# Editing a nanobody against an SgcJ/EcaC family oxidoreductase

Target, an SgcJ/EcaC family oxidoreductase from Actinomycetota: MDEFIGLFREDAIWTTGGGKPLLGRPAIAEFTAKVLPGAMRDGTVTYEVVHVLFIRPDVAAVKVRQRYLTVDGELTGEGSPMYVMSKENGRWLLTANQNTVVAAD

Starting nanobody (the binder), numbered sequentially along its chain: QVQLQESGGGLVQPGGSLRLSCAASGFTFDDYAMRWYRQAPGEEREFVAFITSALGTTNYADSVKGRFTISRDNGKNTLYLQMNSLKPEDTAVYFCVATTEFRPPSWGQGTQVTVSS

Predicted starting complex, target first:
């Protein structure tokens, strides 16, 4: 939990795939604490970096493909987030995200 | 622990109507977008309808537009699917699906809908 939340910049803007805005690390932490427990009983999510666009040497937009798998490994859906990352004091942090859940299969 | 239980399935004649319900527990319902999927024997699971968590925006598969209506009652932690003008090709097991950030989707057990004369 704490390692995951530490990936977010303090003022990160995070919009979930369901459209809920989470503004700042405390809101992201509260949301994550509600949804993450027991998640592995429902399956896994894999992440693939599709493309990295460096806006500046220390700011990047990262296109990711998420695949949602059942516990048996069956593909049940995909996400298509775009992460904005910024490098702060030598560390890349998640700074913004807009996810799109791919509804058409 | 996410728990989803569908109900309201059954046998209905072509042109009839059914209302499916999905009772949700073990999570904050308002944090999840909700979906209906269906699966006919020998086929892949097929998207039916989607409703967002915050604004209640809906989207439908082309095959059900104008006949099916997805809705949710956040006060009762319940998702609904109103199915009108039912056709034999709507015959399937219907699944309630909950989705949100940072975890995989959670699926219900399904309820059988059979449209037959």
């Amino acid at each position: 939990m704490d390692e995951f939340i530490g990936l977010f910049r303090e003022d990160a803007i995070w919009t979930t795939g369901g459209g809920k805005p989470l503004l700042g690390r405390p809101a992201i932490a509260e949301f994550t604490a509600k949804v993450l427990p027991g998640a592995m009983r429902d399956g896994t999510v894999t992440y693939e970096v599709v493309h990295v666009l460096f806006i500046r040497p220390d700011v990047a937009a990262v296109k990711v493909r998420q695949r949602y798998l059942t516990v048996d490994g069956e593909l049940t859906g995909e996400g298509s987030p775009m992460y904005v990352m910024s490098k702060e004091n030598g560390r890349w942090l998640l700074t913004a995200n807009q996810n799109t859940v791919v509804a058409a299969d | 622990q996410v728990q989803l239980q569908e109900s309201g399935g059954g046998l209905v004649q072509p042109g009839g109507s059914l209302r499916l319900s999905c009772a949700a527990s073990g999570f904050t319902f308002d944090d999840y977008a909700m979906r209906w999927y269906r699966q006919a024997p020998g086929e892949e699971r097929e998207f039916v309808a989607f409703i967002t968590s915050a604004l209640g925006t809906t989207n439908y598969a082309d095959s059900v537009k104008g006949r099916f209506t997805i809705s949710r009652d956040n006060g009762k932690n319940t998702l609904y699917l109103q199915m009108n003008s039912l056709k034999p090709e709507d015959t399937a097991v219907y699944f309630c699906v909950a989705t949100t950030e940072f975890r995989p989707p959670s699926w219900g057990q399904g309820t059988q809908v059979t449209v037959s004369s």

All structures and outcomes here come from computed predictions of the interface, and none is measured.

## Step 1

How does R103F, in the binder's CDR3, compare with the starting design?

Prediction: It ranks lower, so the start remains the working design. Binder R103 forms a salt bridge with target D42, hydrogen-bonds to the backbone of target V35 and lies against V35 and A39. Phenylalanine can make neither polar bond, and this variant has no reliable pose to show anything replacing them.

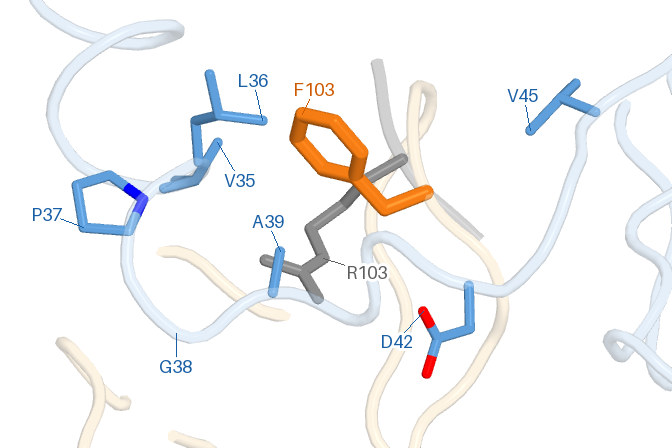
R103F near target V35, A39 and D42, with the old side chain gray, the new one orange and target residues blue. Each close-up shows one of several predicted models, with close polar atoms joined by dashes; a bond that most other predictions lack is treated as absent in the text.

## Step 2

What does T100M + E101R do in CDR3?

Prediction: The pair ranks lower and is dropped. Binder T100 rests on target F31 and V35, while binder E101 hydrogen-bonds to target W14, N97 and the G17 backbone. Arginine reverses the charge and is a poor substitute for a hydrogen-bond acceptor. That may be the cost, but the pose is uncertain and methionine could share the blame.

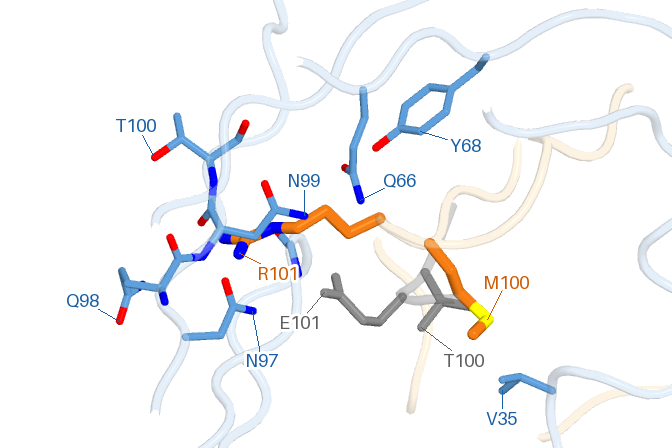
T100M + E101R laid onto the earlier design's pose, near target G17, V35, N97 and N99.

## Step 3

How does S53V + E101D, spanning CDR2 and CDR3, fare?

Prediction: This variant ranks higher and becomes the working design. Binder S53 hydrogen-bonded to the backbone of target G18. Valine bonds there through its own backbone and adds packing against target G18, G19 and K20. Binder D101 keeps the acidic group on a shorter arm, retaining the bonds to target W14 and G17 while trading N97 for N99.

Elsewhere, binder Y37 and F47 reach target T76 and A103, respectively, and binder F102 loses target I28. Either edit could account for the gain.

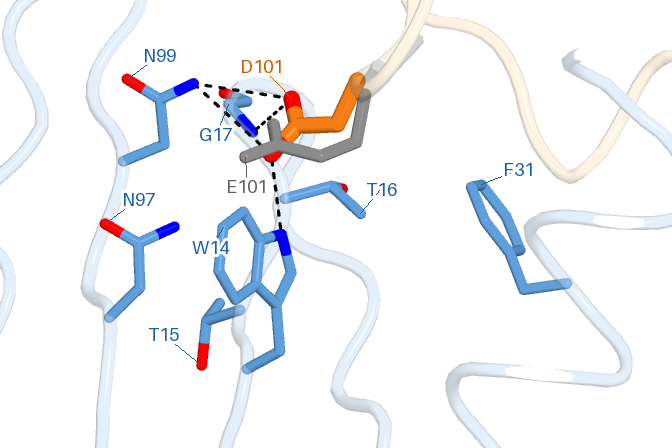
E101D among target W14, T16, G17, N97 and N99.

## Step 4

What follows from T28E + F102M + R103L, in CDR1 and CDR3?

Prediction: The design ranks far lower, and all three edits are discarded. Binder T28 only grazes target K34, but binder F102 nestles among target F4, F8, W14, F31 and V35. Methionine gives up a flat ring suited to that aromatic pocket, and leucine removes the salt bridge to target D42. With no dependable pose, these possible costs cannot be separated.

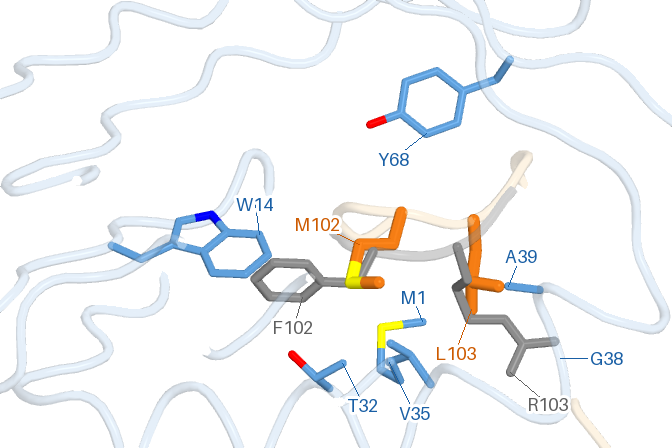
F102M + R103L near target W14, V35, A39 and Y68.

## Step 5

How does R103F fare now that the binder carries V53 and D101?

Prediction: It ranks far below the working design and is set aside. Binder R103 still bonds to target D42 and the V35 backbone, and without it the binder cannot be placed with confidence. The edits from step 3 apparently do not make up for those bonds.

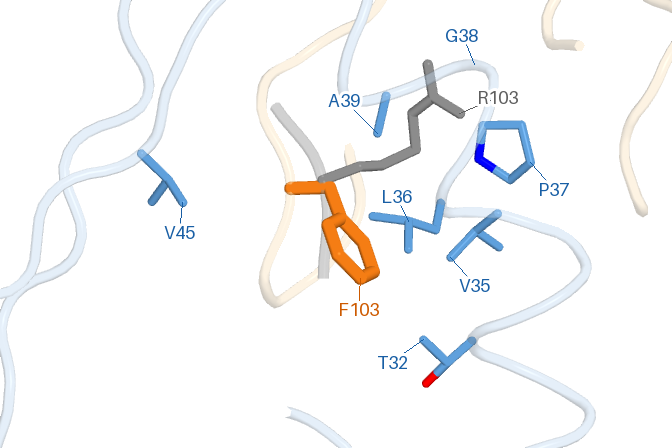
R103F beside target T32, V35, L36 and A39.

## Step 6

Where does T100I + D101E + R103K, all in CDR3, rank?

Prediction: Far lower, so nothing carries forward. Isoleucine adds bulk beside target F31 and V35, glutamate lengthens the acid facing target W14 and N99, and lysine keeps a positive charge but lacks arginine's forked hydrogen-bonding group. The modelled pose is too doubtful to identify a culprit, but preserving charge is not enough here.

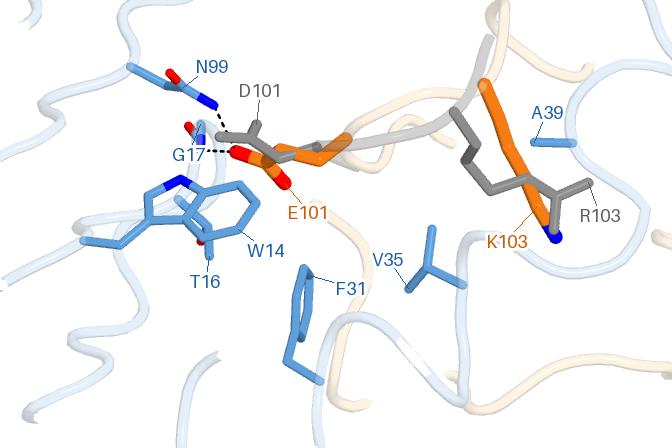
D101E + R103K near target W14, G17, V35 and N99.

## Step 7

What happens with V97T + R103F in CDR3?

Prediction: The pair ranks far lower and is not kept. Binder V97 has no lasting contact with the target, and threonine offers a hydroxyl in a similar shape. No trustworthy pose emerges, and the hydroxyl does not appear to offset losing arginine's bonds to target D42 and V35.

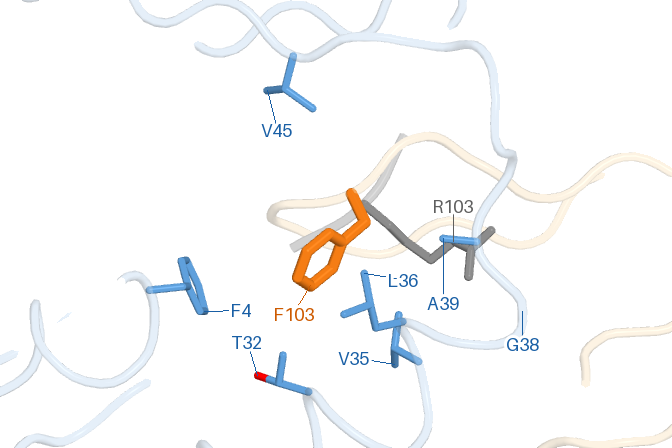
R103F near target F4, T32, V35 and L36.

## Step 8

How does Y32W + V97T, in CDR1 and CDR3, compare?

Prediction: A far lower rank leaves the working design unchanged. Binder Y32 leans on target V35, and tryptophan puts a larger ring system at that spot, while position 97 has no stable contact to lose. The binder's placement is unresolved, so the contacts do not explain the drop.

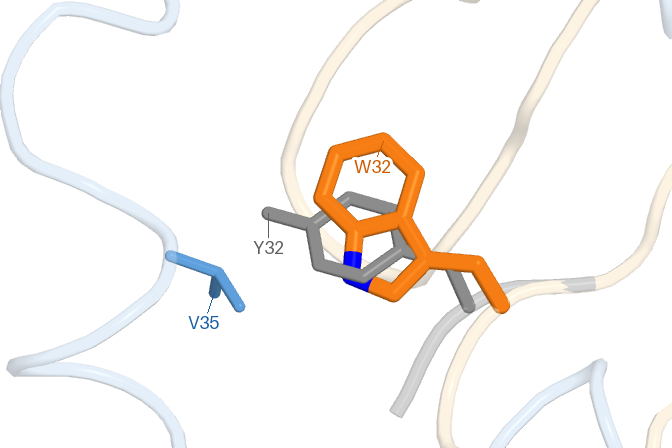
Y32W beside target V35.

## Step 9

What is the effect of Y32W + D101G, also in CDR1 and CDR3?

Prediction: This pair ranks far lower and is discarded. Glycine removes the carboxylate with which binder D101 bonds to target W14, N99 and the G17 backbone, and it makes the loop more flexible. That is a plausible cause, though the pose is unreliable and the larger ring beside target V35 may contribute.

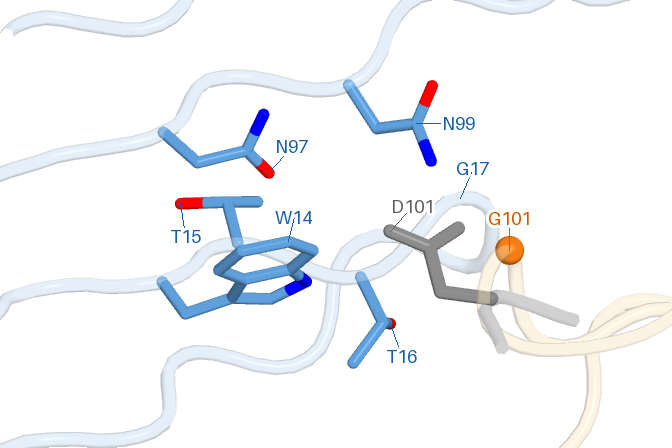
D101G near target W14, T16, G17 and N99.

## Step 10

What does V97T do by itself?

Prediction: It ranks lower, and valine stays. Binder V97 makes no consistent target contact, and the variant yields no convincing pose. An indirect effect at the base of CDR3 is possible, but the contacts offer no explanation.

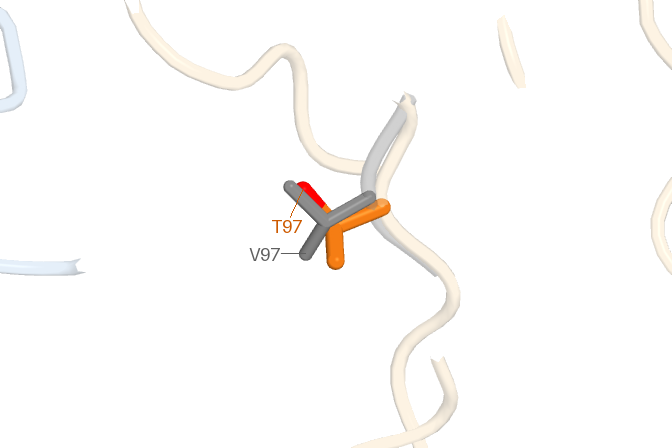
V97T, with no target residue close enough to be drawn.

## Step 11

Where does Y32W + R103F land?

Prediction: It ranks far below the working design, which stays as it is. Binder Y32 and R103 both touch target V35, so the pair enlarges one neighbor of that helix and strips the other of its polar bonds. The pose is uncertain, and since R103F alone also ranks far lower, tryptophan's share is unknown.

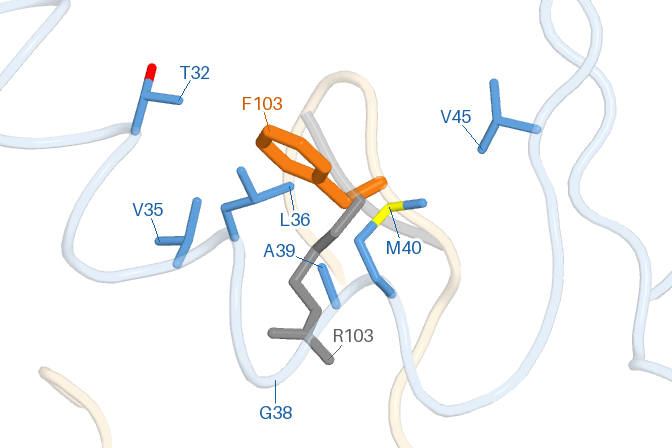
R103F near target V35, L36, A39 and M40.

## Step 12

How does V97T + T100L + R103F, all in CDR3, fare?

Prediction: The trio ranks higher and becomes the working design. The pose shifts, and binder F103 settles against target F4, W14, T32, V35 and L36, exchanging arginine's polar bonds for a largely hydrophobic site. Binder L100 covers target F31 and V35, as threonine did. Binder T97 now touches target T76 and hydrogen-bonds to its backbone.

Binder A33 also gains target V101, and binder R35 gains target G77 and E78. Binder D31 loses its salt bridge to target K34, and binder Y32 its packing on target V35.

Only T100L separates this variant from step 7, so leucine makes the difference in this combination. It may favor a loop position in which the other two side chains find partners, although it is never tested alone.

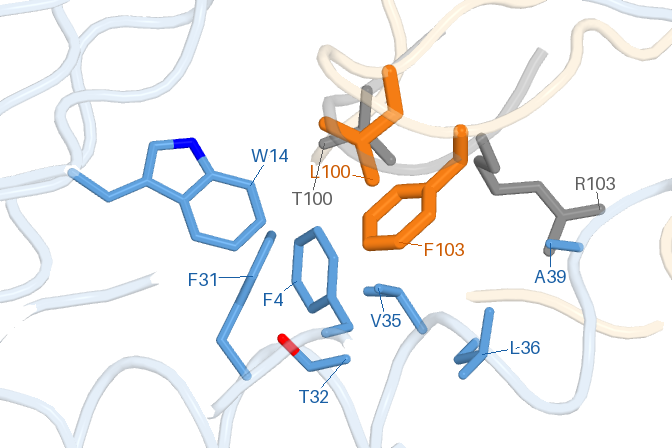
T100L + R103F against target F4, W14, F31, V35 and L36.

## Step 13

What does P105L do further along CDR3?

Prediction: It ranks far lower, so proline is retained. Binder P105 fits against target G43, T44, Y68 and T76, whereas the leucine variant has no well-defined pose. Leucine is also hydrophobic, which suggests that proline's compact shape or its restraint of the backbone is what matters.

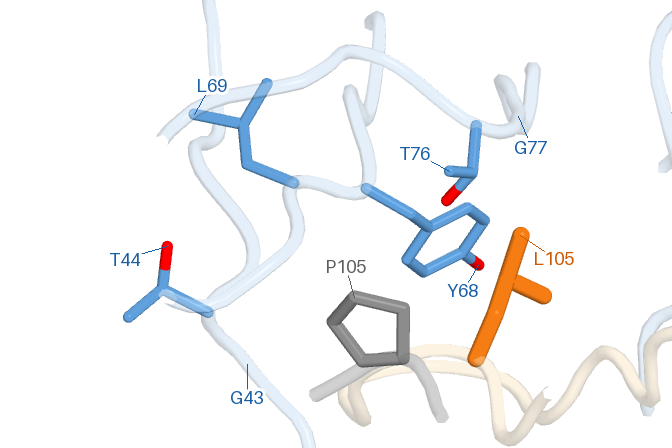
P105L near target G43, T44, Y68 and T76.

## Step 14

How does F50M, in CDR2, compare?

Prediction: Methionine ranks higher and joins the working design. Binder F50 touches target V101 and A103, near the end of the target chain. M50 keeps both and adds target V102, perhaps because a flexible hydrophobic side chain follows this loop more closely than a rigid ring.

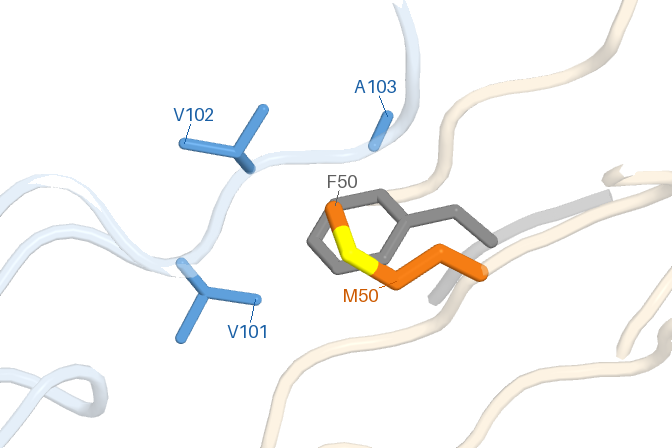
F50M beside target V101, V102 and A103.

## Step 15

What does Y32W do on the current working design?

Prediction: The edit ranks higher and is carried forward. In the shifted pose, binder Y32 hydrogen-bonds to the backbone of target V35. Tryptophan trades that bond for broader packing on target V35, G38 and A39, at the end of a helix. Binder V2 gains target G38 and M40, and binder F27 gains target G38, while binder P105 loses target T44.

The larger ring may need this pose to be useful. However, steps 8, 9 and 11 each paired it with another edit, so its lone effect in the earlier pose is unknown.

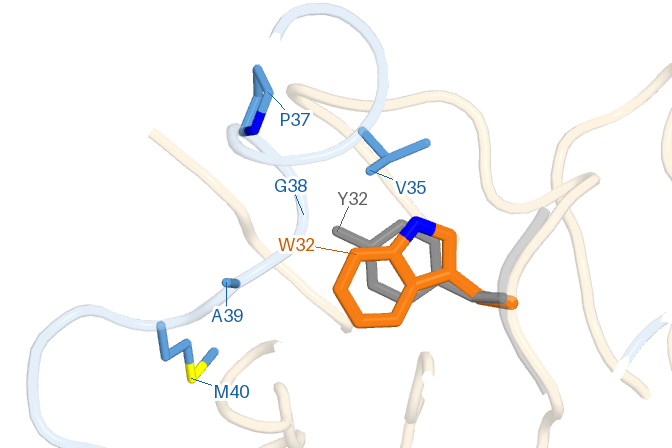
Y32W against target V35, G38 and A39.

## Step 16

What happens when M50F + T97V + F103R restores three starting residues?

Prediction: The result ranks far lower, and the reversions are dropped. They remove binder M50 from target V101 through A103, the hydroxyl of binder T97 from target T76, and the ring of binder F103 from the site around target F4 and W14. No firm pose remains. Arginine would probably suit that site poorly, but no single reversion is isolated.

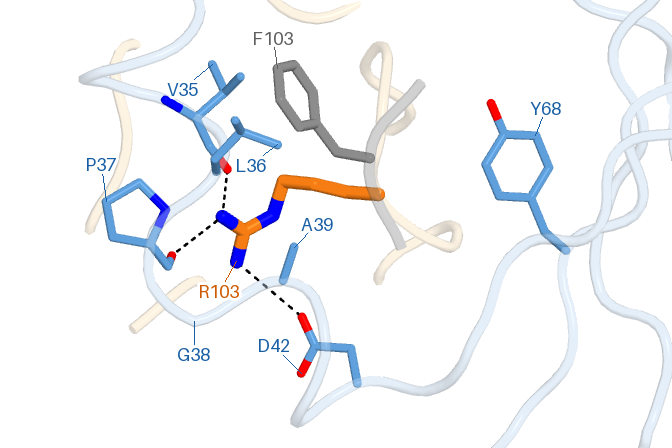
F103R near target V35, L36, A39 and D42.

## Step 17

How does P105K, in CDR3, fare?

Prediction: Lysine ranks far lower and is not adopted. Binder P105 lies against target G43, Y68 and T76 and shares a backbone hydrogen bond with target M40. K105 instead bonds to the backbones of target V35 and P37, while binder V2 and F27 lose packing. As with leucine, a longer side chain on a freer backbone seems a poor replacement for proline.

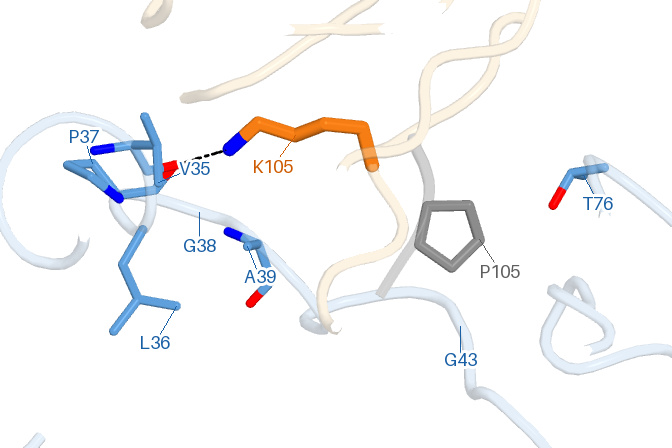
P105K near target V35, P37, G43 and T76.

## Step 18

What about P104Y, at the neighboring position?

Prediction: It ranks lower, so the working design keeps P104. This proline touches target A39 and G43, whereas tyrosine reaches target R41, G43 and T44. Meanwhile binder P105 loses its backbone bond to target M40, binder V2 loses M40 too, and binder F103 swaps target L36 for A39. The bulky ring appears to gain its contacts at its neighbors' expense.

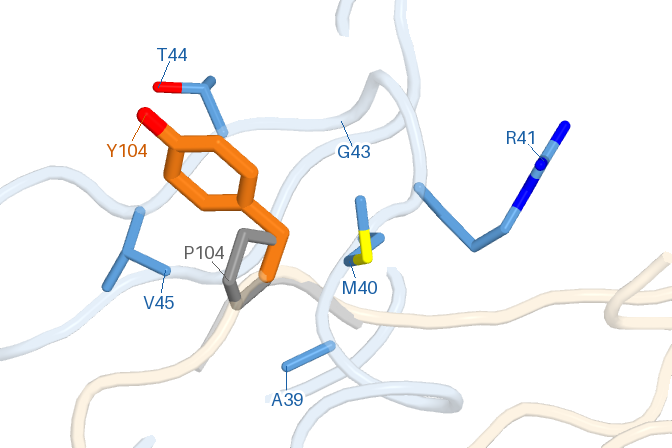
P104Y near target A39, R41, G43 and T44.

## Step 19

What does L55G do in CDR2?

Prediction: The design ranks about the same, and leucine stays. Neither residue keeps a steady contact with the target, which fits the lack of an effect.

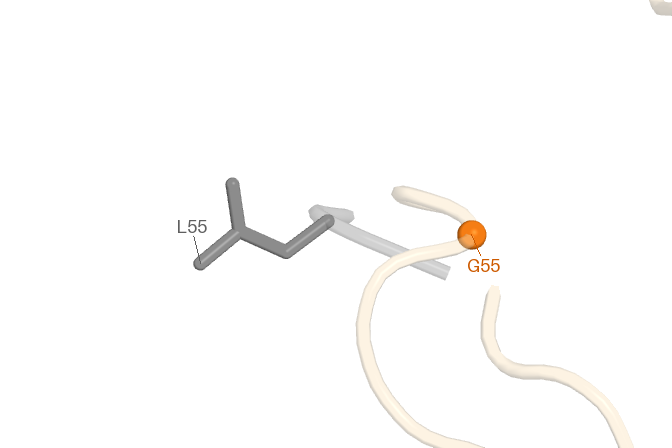
L55G with the old binder laid onto the new pose and no target residue close enough to be drawn.

## The final design

The best design is the one from step 15, carrying Y32W + F50M + S53V + V97T + T100L + E101D + R103F. It ranks far higher than the start, and its interface is predicted with confidence.

Final nanobody: QVQLQESGGGLVQPGGSLRLSCAASGFTFDDWAMRWYRQAPGEEREFVAMITVALGTTNYADSVKGRFTISRDNGKNTLYLQMNSLKPEDTAVYFCTATLDFFPPSWGQGTQVTVSS

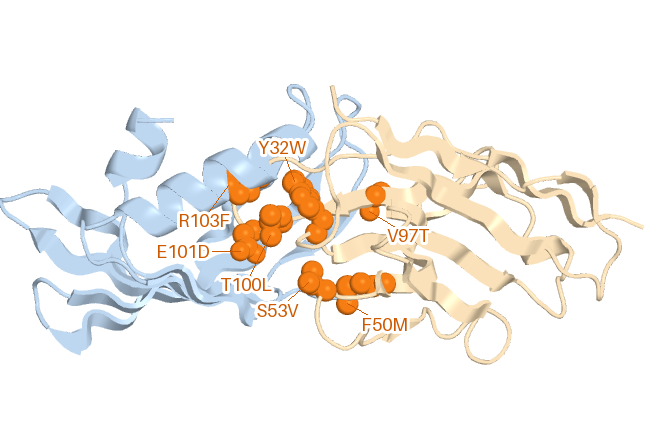
The whole final complex, with the target pale blue, the binder pale orange and side chains that differ from the start as orange spheres.

## What this target wants from a binder

The predictions favor a CDR3 with a hydrophobic core and an acidic anchor. Binder L100 covers target F31 and V35, while the rings of binder F102 and F103 both meet target F4 and W14. Between them, the short acid D101 bonds to target W14, N99 and the G17 backbone. The hydroxyl-bearing T97 suits target T76, and compact prolines at binder 104 and 105 suit the loop around target G43.

Around that core, the models favor a broad ring at binder 32 against target V35, G38 and A39, and a flexible hydrophobic side chain at binder 50 against target V101 through A103. Binder V53 lies against target G18, though its own contribution is not isolated. Removing the side chain at binder 55 matters little.

The predictions argue against replacing either proline with a larger residue. Variants that lose the acid at binder 101 or the ring at 102 also rank lower, although always with other edits present. Above all, avoid treating binder positions 97, 100 and 103 as independent: V97T and R103F rank lower alone and as a pair, and rank higher only together with T100L.